A surface that sets positive charges beside exposed hydrophobic groups poses a double problem for a binder, because charged groups are costly to strip of water while nonpolar ones favor burial. The site considered here, on the UPF0102 protein DFR26_0923 from Paraperlucidibaca, combined arginines and a lysine on its strands with an aliphatic stretch of helix and an aromatic loop.

The target sequence, possibly a single domain of the protein, was: MANTPQPLRAGSPTQHQGRYAERDACALLIAAGHTVITQNYCCRAGEIDIISLNFHGKLVFTEVRWRQSQQFGGAVATITAQKQRKLIKTAGFFLRRHPHYATFCTRFDVIAYSGSPPHWQRDWLRGAFSAF

The starting design, a minibinder of 93 residues, was: MKSLYERMLEELEKVGAKFAPKDPKENAKFREYFKILKDVVEEFVEEGIGESPAALEFFMKRMRQAFKRLGFSDEMIEKVIEIIRRYLKEARR

A model of the two together, with the target as the first chain:
Amino acid sequence: MANTPQPLRAGSPTQHQGRYAERDACALLIAAGHTVITQNYCCRAGEIDIISLNFHGKLVFTEVRWRQSQQFGGAVATITAQKQRKLIKTAGFFLRRHPHYATFCTRFDVIAYSGSPPHWQRDWLRGAFSAF
Amino acid sequence: MKSLYERMLEELEKVGAKFAPKDPKENAKFREYFKILKDVVEEFVEEGIGESPAALEFFMKRMRQAFKRLGFSDEMIEKVIEIIRRYLKEARR
């Protein structure tokens, strides 16, 4: 199976901080026993920051979010319906491209960061939304 | 009144406080990994509500391995496991 990573987008300073959050989220998932399949999966439908298997064998599609304010208090802003549809469609492209995973149970997660390292707050919302 | 889930998290914090090393550098590293342990426990209980007892034992063994890789002692791990078992027993009612 060919896994062709897409080029990283050139970023503004805020996208630079987003990449630090994505690295932290990947390290968290690995430490939690996930196997990372790919990062920054891109297709015509959109992109997914991290695709992994948890240690229960569930396929997890993770969106990493960053906000500057720590006043958010652990609540994670709702991902818009438009973004949810885009993530679901992108996951569909991944599954068609990788039929081995087509029958796996799936979950969509959000890992949200507030503030700036090293003092940022992290919230891992497992199953933040569903395809159906 | 605190939820069952919130009480589980408080029990975990007490275990963390009991096992935290005194050396400041070791304590800082311990706290970093303890935060990850809490995330793993949360995922385990969330996924475990619907699992059979046999599946839970299989996944419990894997979770022990994850905690050992993070550097936690067997004594601490078993106390965490006891907390998880109690939570799942109560939550399945």

All structures were modelled, and every effect on binding described here came from a computed assessment of the interface, not from measurement.

At the start, the binder's second helix laid Ile36 and Val40 against the target's Leu28 and Ala32, and presented Asp39, Glu42, Glu43, Glu46 and Glu47 to the basic strands. Binder Phe44, with Phe59 and Arg62 of the third helix, met the target loop at Phe55. Each trial was made on, and compared with, the best design so far, called the template.

The first trial introduced R62W in the third helix, and predicted affinity fell sharply. Arg62 had lain against target Phe55 and hydrogen-bonded to its backbone, whereas the tryptophan variant could not be placed reliably on the target. The rigid indole was probably a poor substitute for a long, flexible donor. The starting design remained the template.

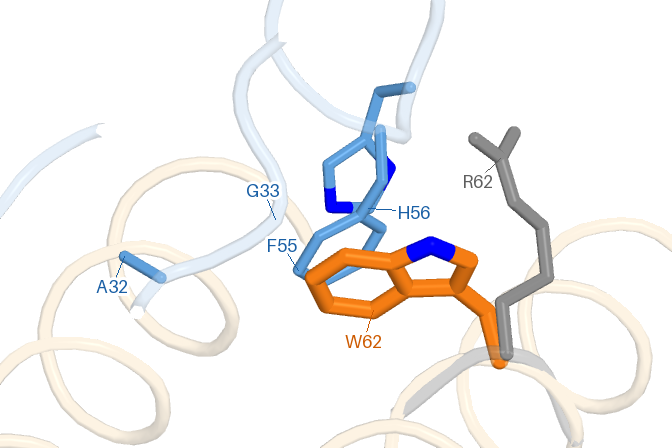
R62W laid onto the earlier pose, with the old side chain gray, the new one orange, and target Ala32, Gly33, Phe55 and His56 blue. Each close-up shows one of several predicted models, with close polar atoms joined by dashes; a bond that most other predictions lack is treated as absent in the text.

K35S and D39Y, made together in the second helix, raised predicted affinity. Serine removed a positive charge that had stood close to target Arg122. Tyrosine gave up the aspartate's salt bridge to that arginine, but kept contact with target Trp124 and hydrogen-bonded to the backbone of both residues. Relief of repulsion and the new bonds were both plausible causes, and the pair was carried forward.

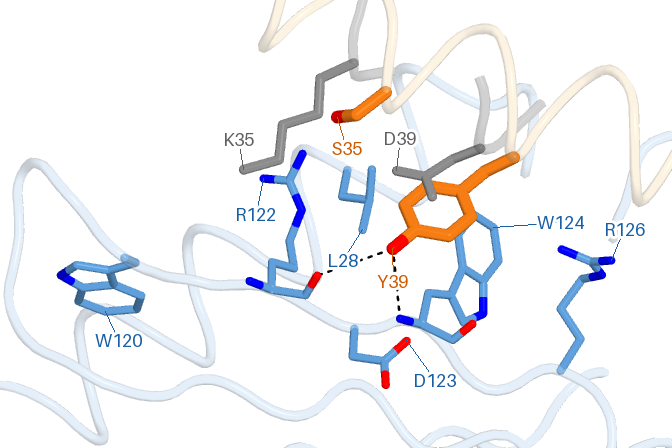
K35S and D39Y near target Leu28, Arg122 and Trp124.

With A66I, in the third helix, the design ranked far higher. Alanine had only grazed target Ala31, while isoleucine reached the target's Ala32, Gly33 and Phe55. Binder Ile36 also gained contact with Ala32. The larger hydrocarbon presumably filled space between the end of the target helix and the aromatic loop, and it joined the template.

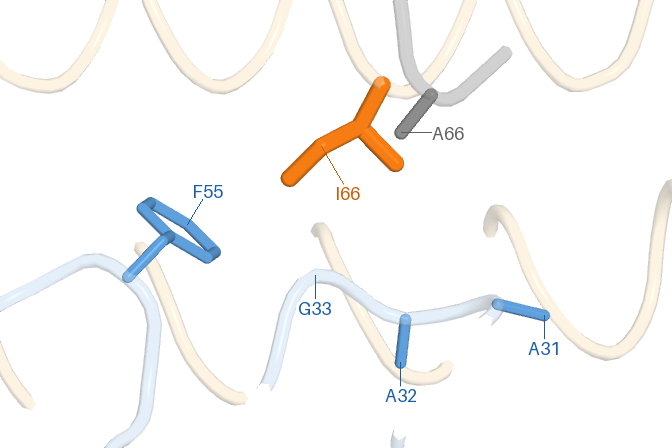
A66I beside target Ala31, Ala32, Gly33 and Phe55.

The next trial combined E43A, in the second helix, with I66F, and the predicted effect was strongly negative. Alanine erased Glu43's hydrogen bonds to target His34 and Asn54 and its salt bridge to Arg107. Phenylalanine settled farther along the target helix, on Ala27, Ile30 and Ala31, and the whole binder shifted. Lost polar anchoring, excess bulk or both could have been responsible.

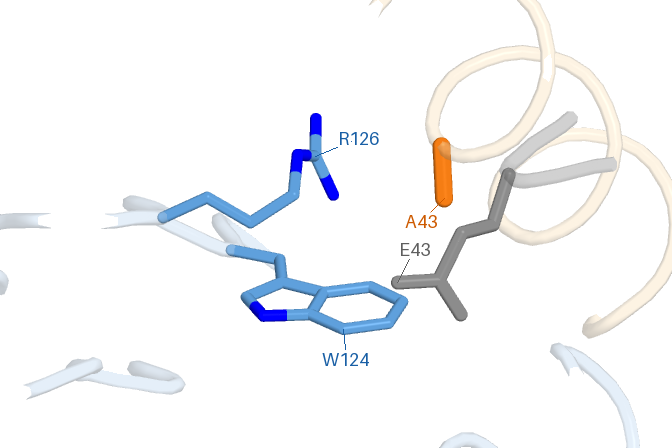
E43A near target Trp124 and Arg126, with the old binder laid onto the new pose.

E47D, in the second helix, left predicted affinity essentially unchanged. Although shorter by a methylene, aspartate preserved the salt bridges to target Lys58 and Arg107 and added a hydrogen bond to Asn54. In this setting either acid apparently reached the basic pair. The template kept Glu47.

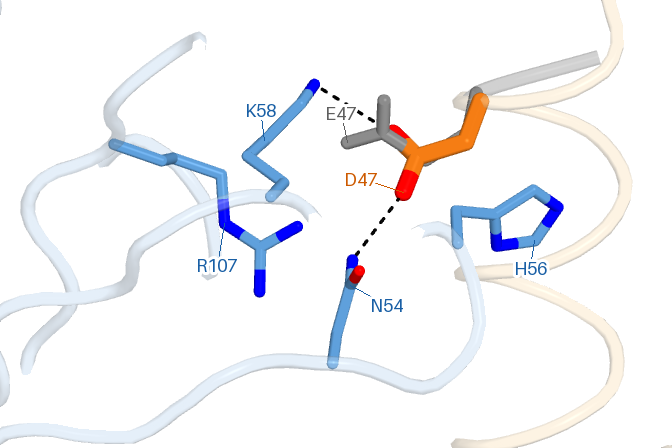
E47D among target Asn54, His56, Lys58 and Arg107.

The mutation E32L, earlier in the same helix, ranked lower. Binder Glu32 had formed a salt bridge with target Arg122 in the template, and leucine scarcely reached that residue. Lost charge attraction was a reasonable explanation, although the same bridge had vanished without evident cost in the preceding trial.

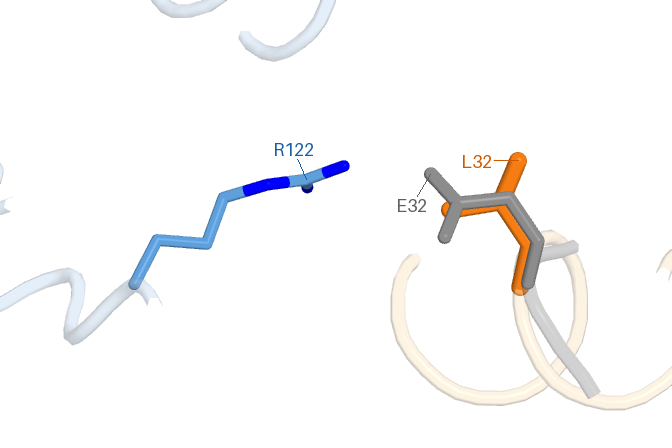
E32L opposite target Arg122.

When E43D accompanied E47D, predicted affinity fell steeply. Asp43 retained the salt bridge to target Arg107 but lost the hydrogen bonds to His34 and Asn54, while Asp47 paired only with target Lys58. Binder Ile66 also drew away from the target's Ala32 and Gly33. Since E47D alone had been tolerated, the result suggested that position 43 needed reach as well as charge, at least when its neighbor was also shortened.

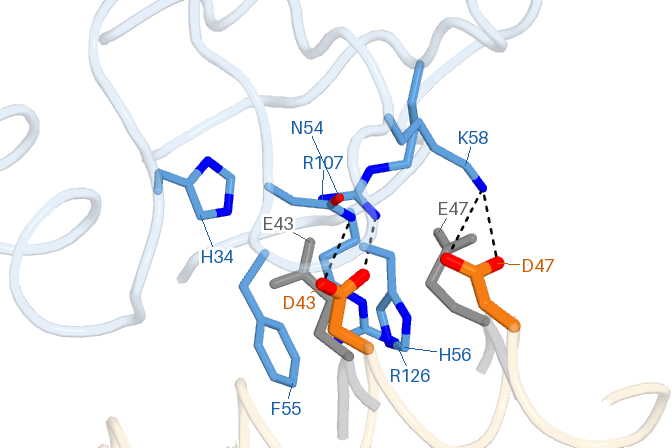
E43D and E47D with target His34, Asn54, Lys58, Arg107 and Arg126.

E42Q and E47G, both in the second helix, had a negative predicted effect. Glutamine replaced the salt bridge to target Arg126 with a hydrogen bond and close contact. Glycine, lacking a side chain, abandoned the bridges to target Lys58 and Arg107. Weaker charge complementarity was the likely cause, though the share of each mutation was unresolved.

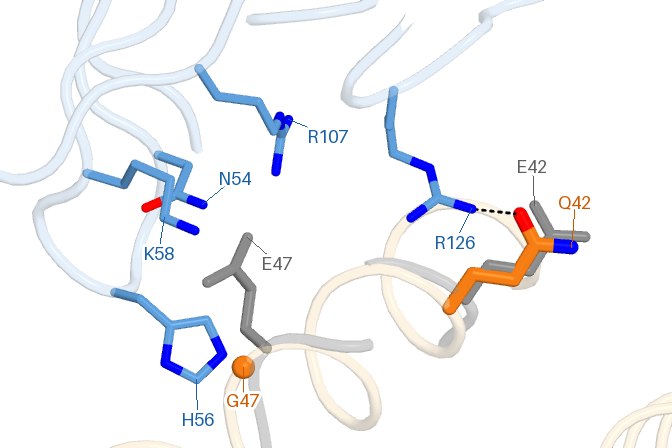
E42Q and E47G facing target His56, Lys58, Arg107 and Arg126.

A variant carrying E42Y and F44S, again in the second helix, ranked far lower. Tyrosine rested against target Arg126 without the former ion pair. Serine offered little to target Phe55 and His56, which the ring of Phe44 had covered. The pair thus sacrificed both a charged and an aromatic interaction, and either might have dominated.

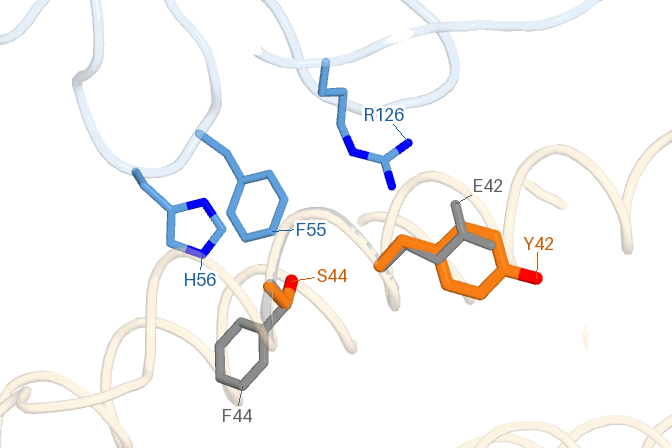
E42Y and F44S with target Phe55, His56 and Arg126.

Pairing E43Y with F59L in the third helix produced a large fall in predicted affinity. Tyrosine lay against the target's Ala32, Trp124 and Arg126 but reproduced none of the glutamate's polar bonds. Leucine lost Phe59's contacts with target Phe55 and His56, and the binder moved on the surface. The new packing apparently could not repay these losses.

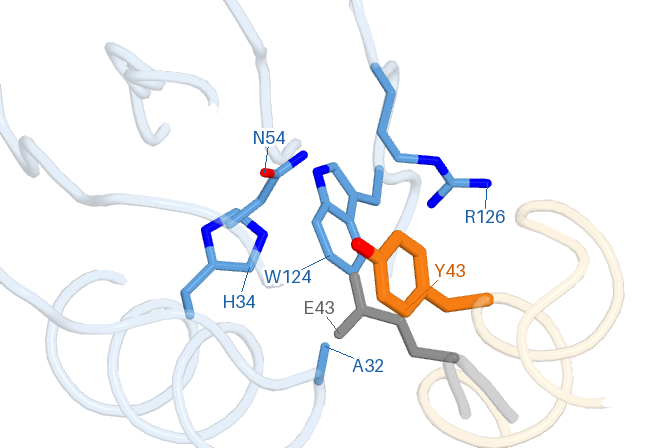
E43Y near target Ala32, His34, Asn54, Trp124 and Arg126, with the old binder laid onto the new pose.

For E46D in the second helix and L70D in the third, the predicted effect was strongly negative. Asp46 still formed the salt bridge to target Arg126, and position 70 only brushed target Ala31 before and after, so the direct contacts explained little. Binder Ile36 and Ile66 both lost contact with target Ala32, hinting that a charge in place of leucine might have disturbed the nearby hydrophobic packing.

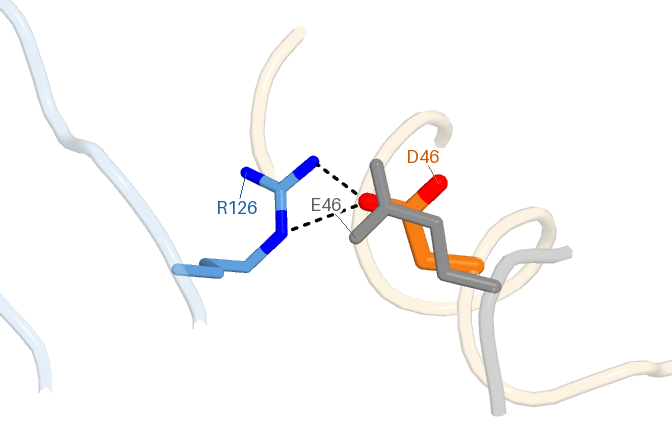
E46D beside target Arg126.

E42V with E43L ranked far below the template. The glutamates had paired with target Arg126 and Arg107, respectively, and no dependable arrangement of the complex emerged once they were replaced. Hydrocarbon side chains were presumably ill suited to this charged region, since they could neither balance the arginines nor accept hydrogen bonds.

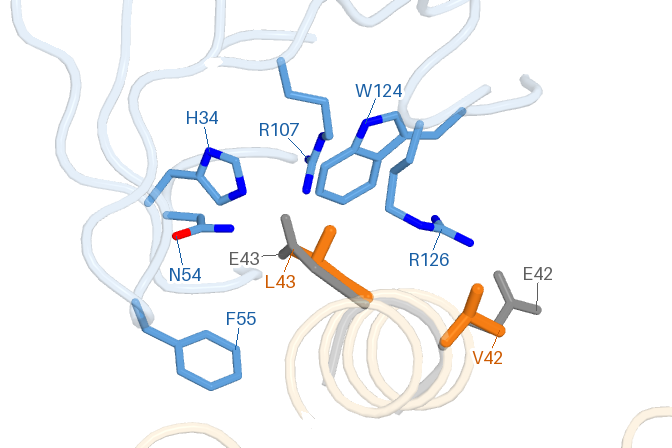
E42V and E43L laid onto the earlier pose, near target His34, Asn54, Arg107 and Arg126.

G48L in the second helix was tried with F59A in the third, and predicted affinity rose. Gly48 had made no lasting contact, but leucine lay against target Phe55 and His56, the residues that the change at 59 largely vacated. Binder Glu43 and Glu47 gained contact with Phe55, while Val40 and Ile66 lost it. The mutations may have been complementary, with alanine making room for leucine, and both entered the template.

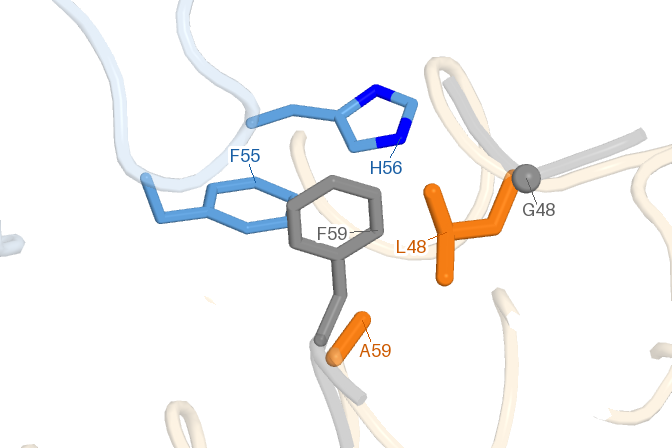
G48L and F59A around target Phe55 and His56.

On this template, E47D combined with R62K ranked lower. Aspartate held the salt bridge to target Lys58 but lost that to Arg107. Lysine touched target Phe55 without making the arginine's hydrogen bond to its backbone. Both mutations conserved charge, which pointed to side-chain length or bonding geometry at one or both positions.

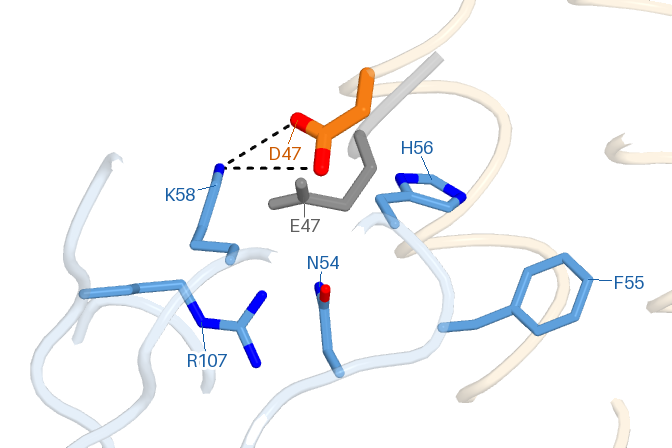
E47D with target Asn54, Phe55, His56, Lys58 and Arg107.

I36T and E43R, in the second helix, sent predicted affinity sharply down. The modelled complex was too uncertain for contacts to be assigned. Ile36 had covered the target's Leu28, Ala31 and Ala32, a patch probably less suited to a small polar residue. Arginine at 43, meanwhile, would be expected to repel target Arg107, the glutamate's former partner.

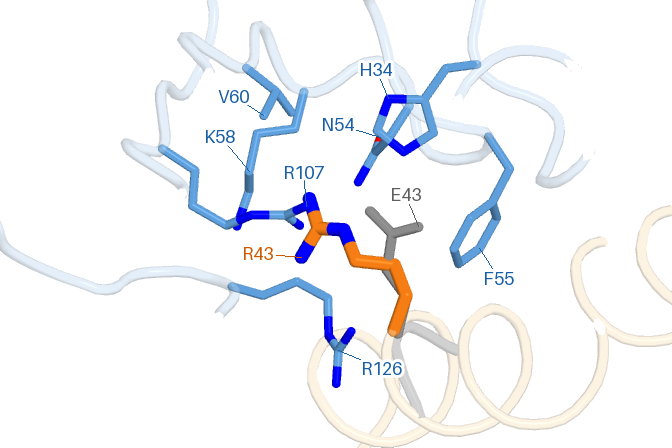
E43R laid onto the earlier pose, near target His34, Asn54, Lys58, Arg107 and Arg126.

The combination of E47D with A54E, in the third helix, had a negative predicted effect. Asp47 kept the bridges to target Lys58 and Arg107 and hydrogen-bonded to target Asn54, though it no longer lay against Phe55. Binder position 54 had no persistent target contact in either form. The contacts gave no clear explanation, and Glu47 and Ala54 were retained.

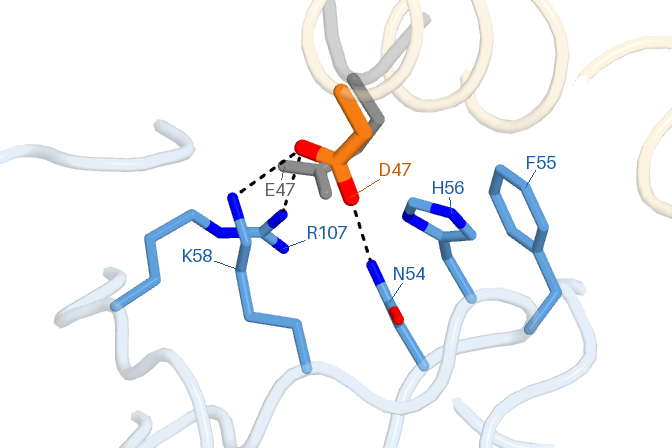
E47D near target Asn54, Phe55, His56, Lys58 and Arg107.

I36V, made alone, lowered predicted affinity greatly. Valine still met target Leu28 and Ala31 but no longer reached Ala32, and binder Glu47 lost some packing against target Lys58. So large a response to the removal of one carbon suggested that this shallow nonpolar patch required a close fit.

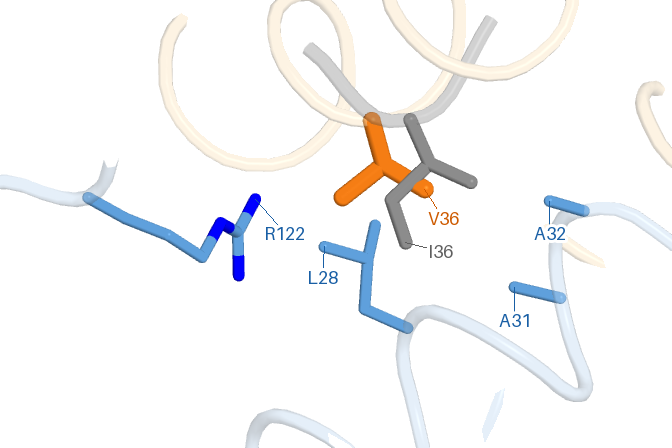
I36V with target Leu28, Ala31, Ala32 and Arg122.

S3T, in a loop near the binder's amino terminus, ranked about level with the template. Neither serine nor threonine made sustained contact with the target, consistent with a mild change away from the interface. The mutation was not adopted.

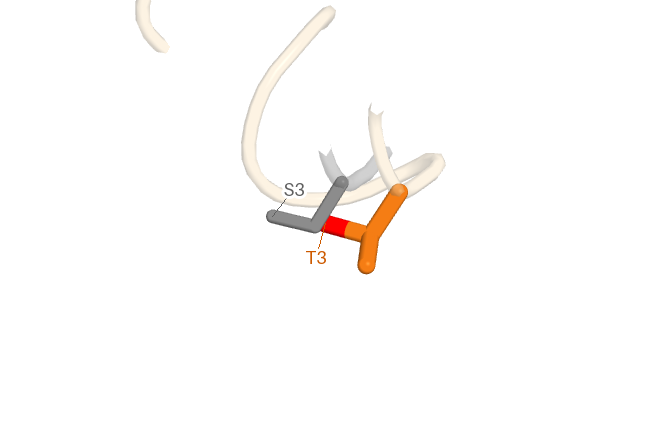
S3T, with no target residue close enough to be drawn.

The best design overall carried K35S, D39Y, G48L, F59A and A66I. It ranked far higher than the start, and its interface was predicted with confidence.

Its sequence was: MKSLYERMLEELEKVGAKFAPKDPKENAKFREYFSILKYVVEEFVEELIGESPAALEFAMKRMRQIFKRLGFSDEMIEKVIEIIRRYLKEARR

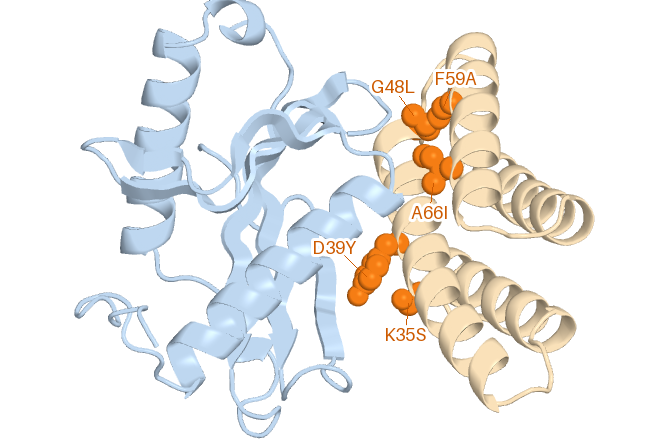
The final complex, with the target pale blue, the binder pale orange and the side chains that differ from the start as orange spheres.

The predictions favored a binder that matched each region of the site with its own chemistry. Opposite the target's Lys58, Arg107 and Arg126, they favored acids at binder positions 42, 43, 46 and 47. Glutamate seemed especially suited to position 43, where it joined a salt bridge to hydrogen bonds with target His34 and Asn54. Every replacement there ranked far lower, although each came with a second mutation. Near target Arg122 and Trp124, the preferred pair was a small neutral Ser35 and an aromatic Tyr39, both of which hydrogen-bonded to Arg122 in the final model.

Against the nonpolar target helix, the predictions favored isoleucine at binder positions 36 and 66. Around the target's Phe55 loop they favored Phe44, Leu48 together with a small residue at 59, and Arg62 as a donor to the backbone. The changes to avoid, on this computed evidence, were neutralizing or reversing the acidic face, shortening the side chains at 36, 43 or 44, placing large rings at 62 or 66, and possibly introducing a charge at 70.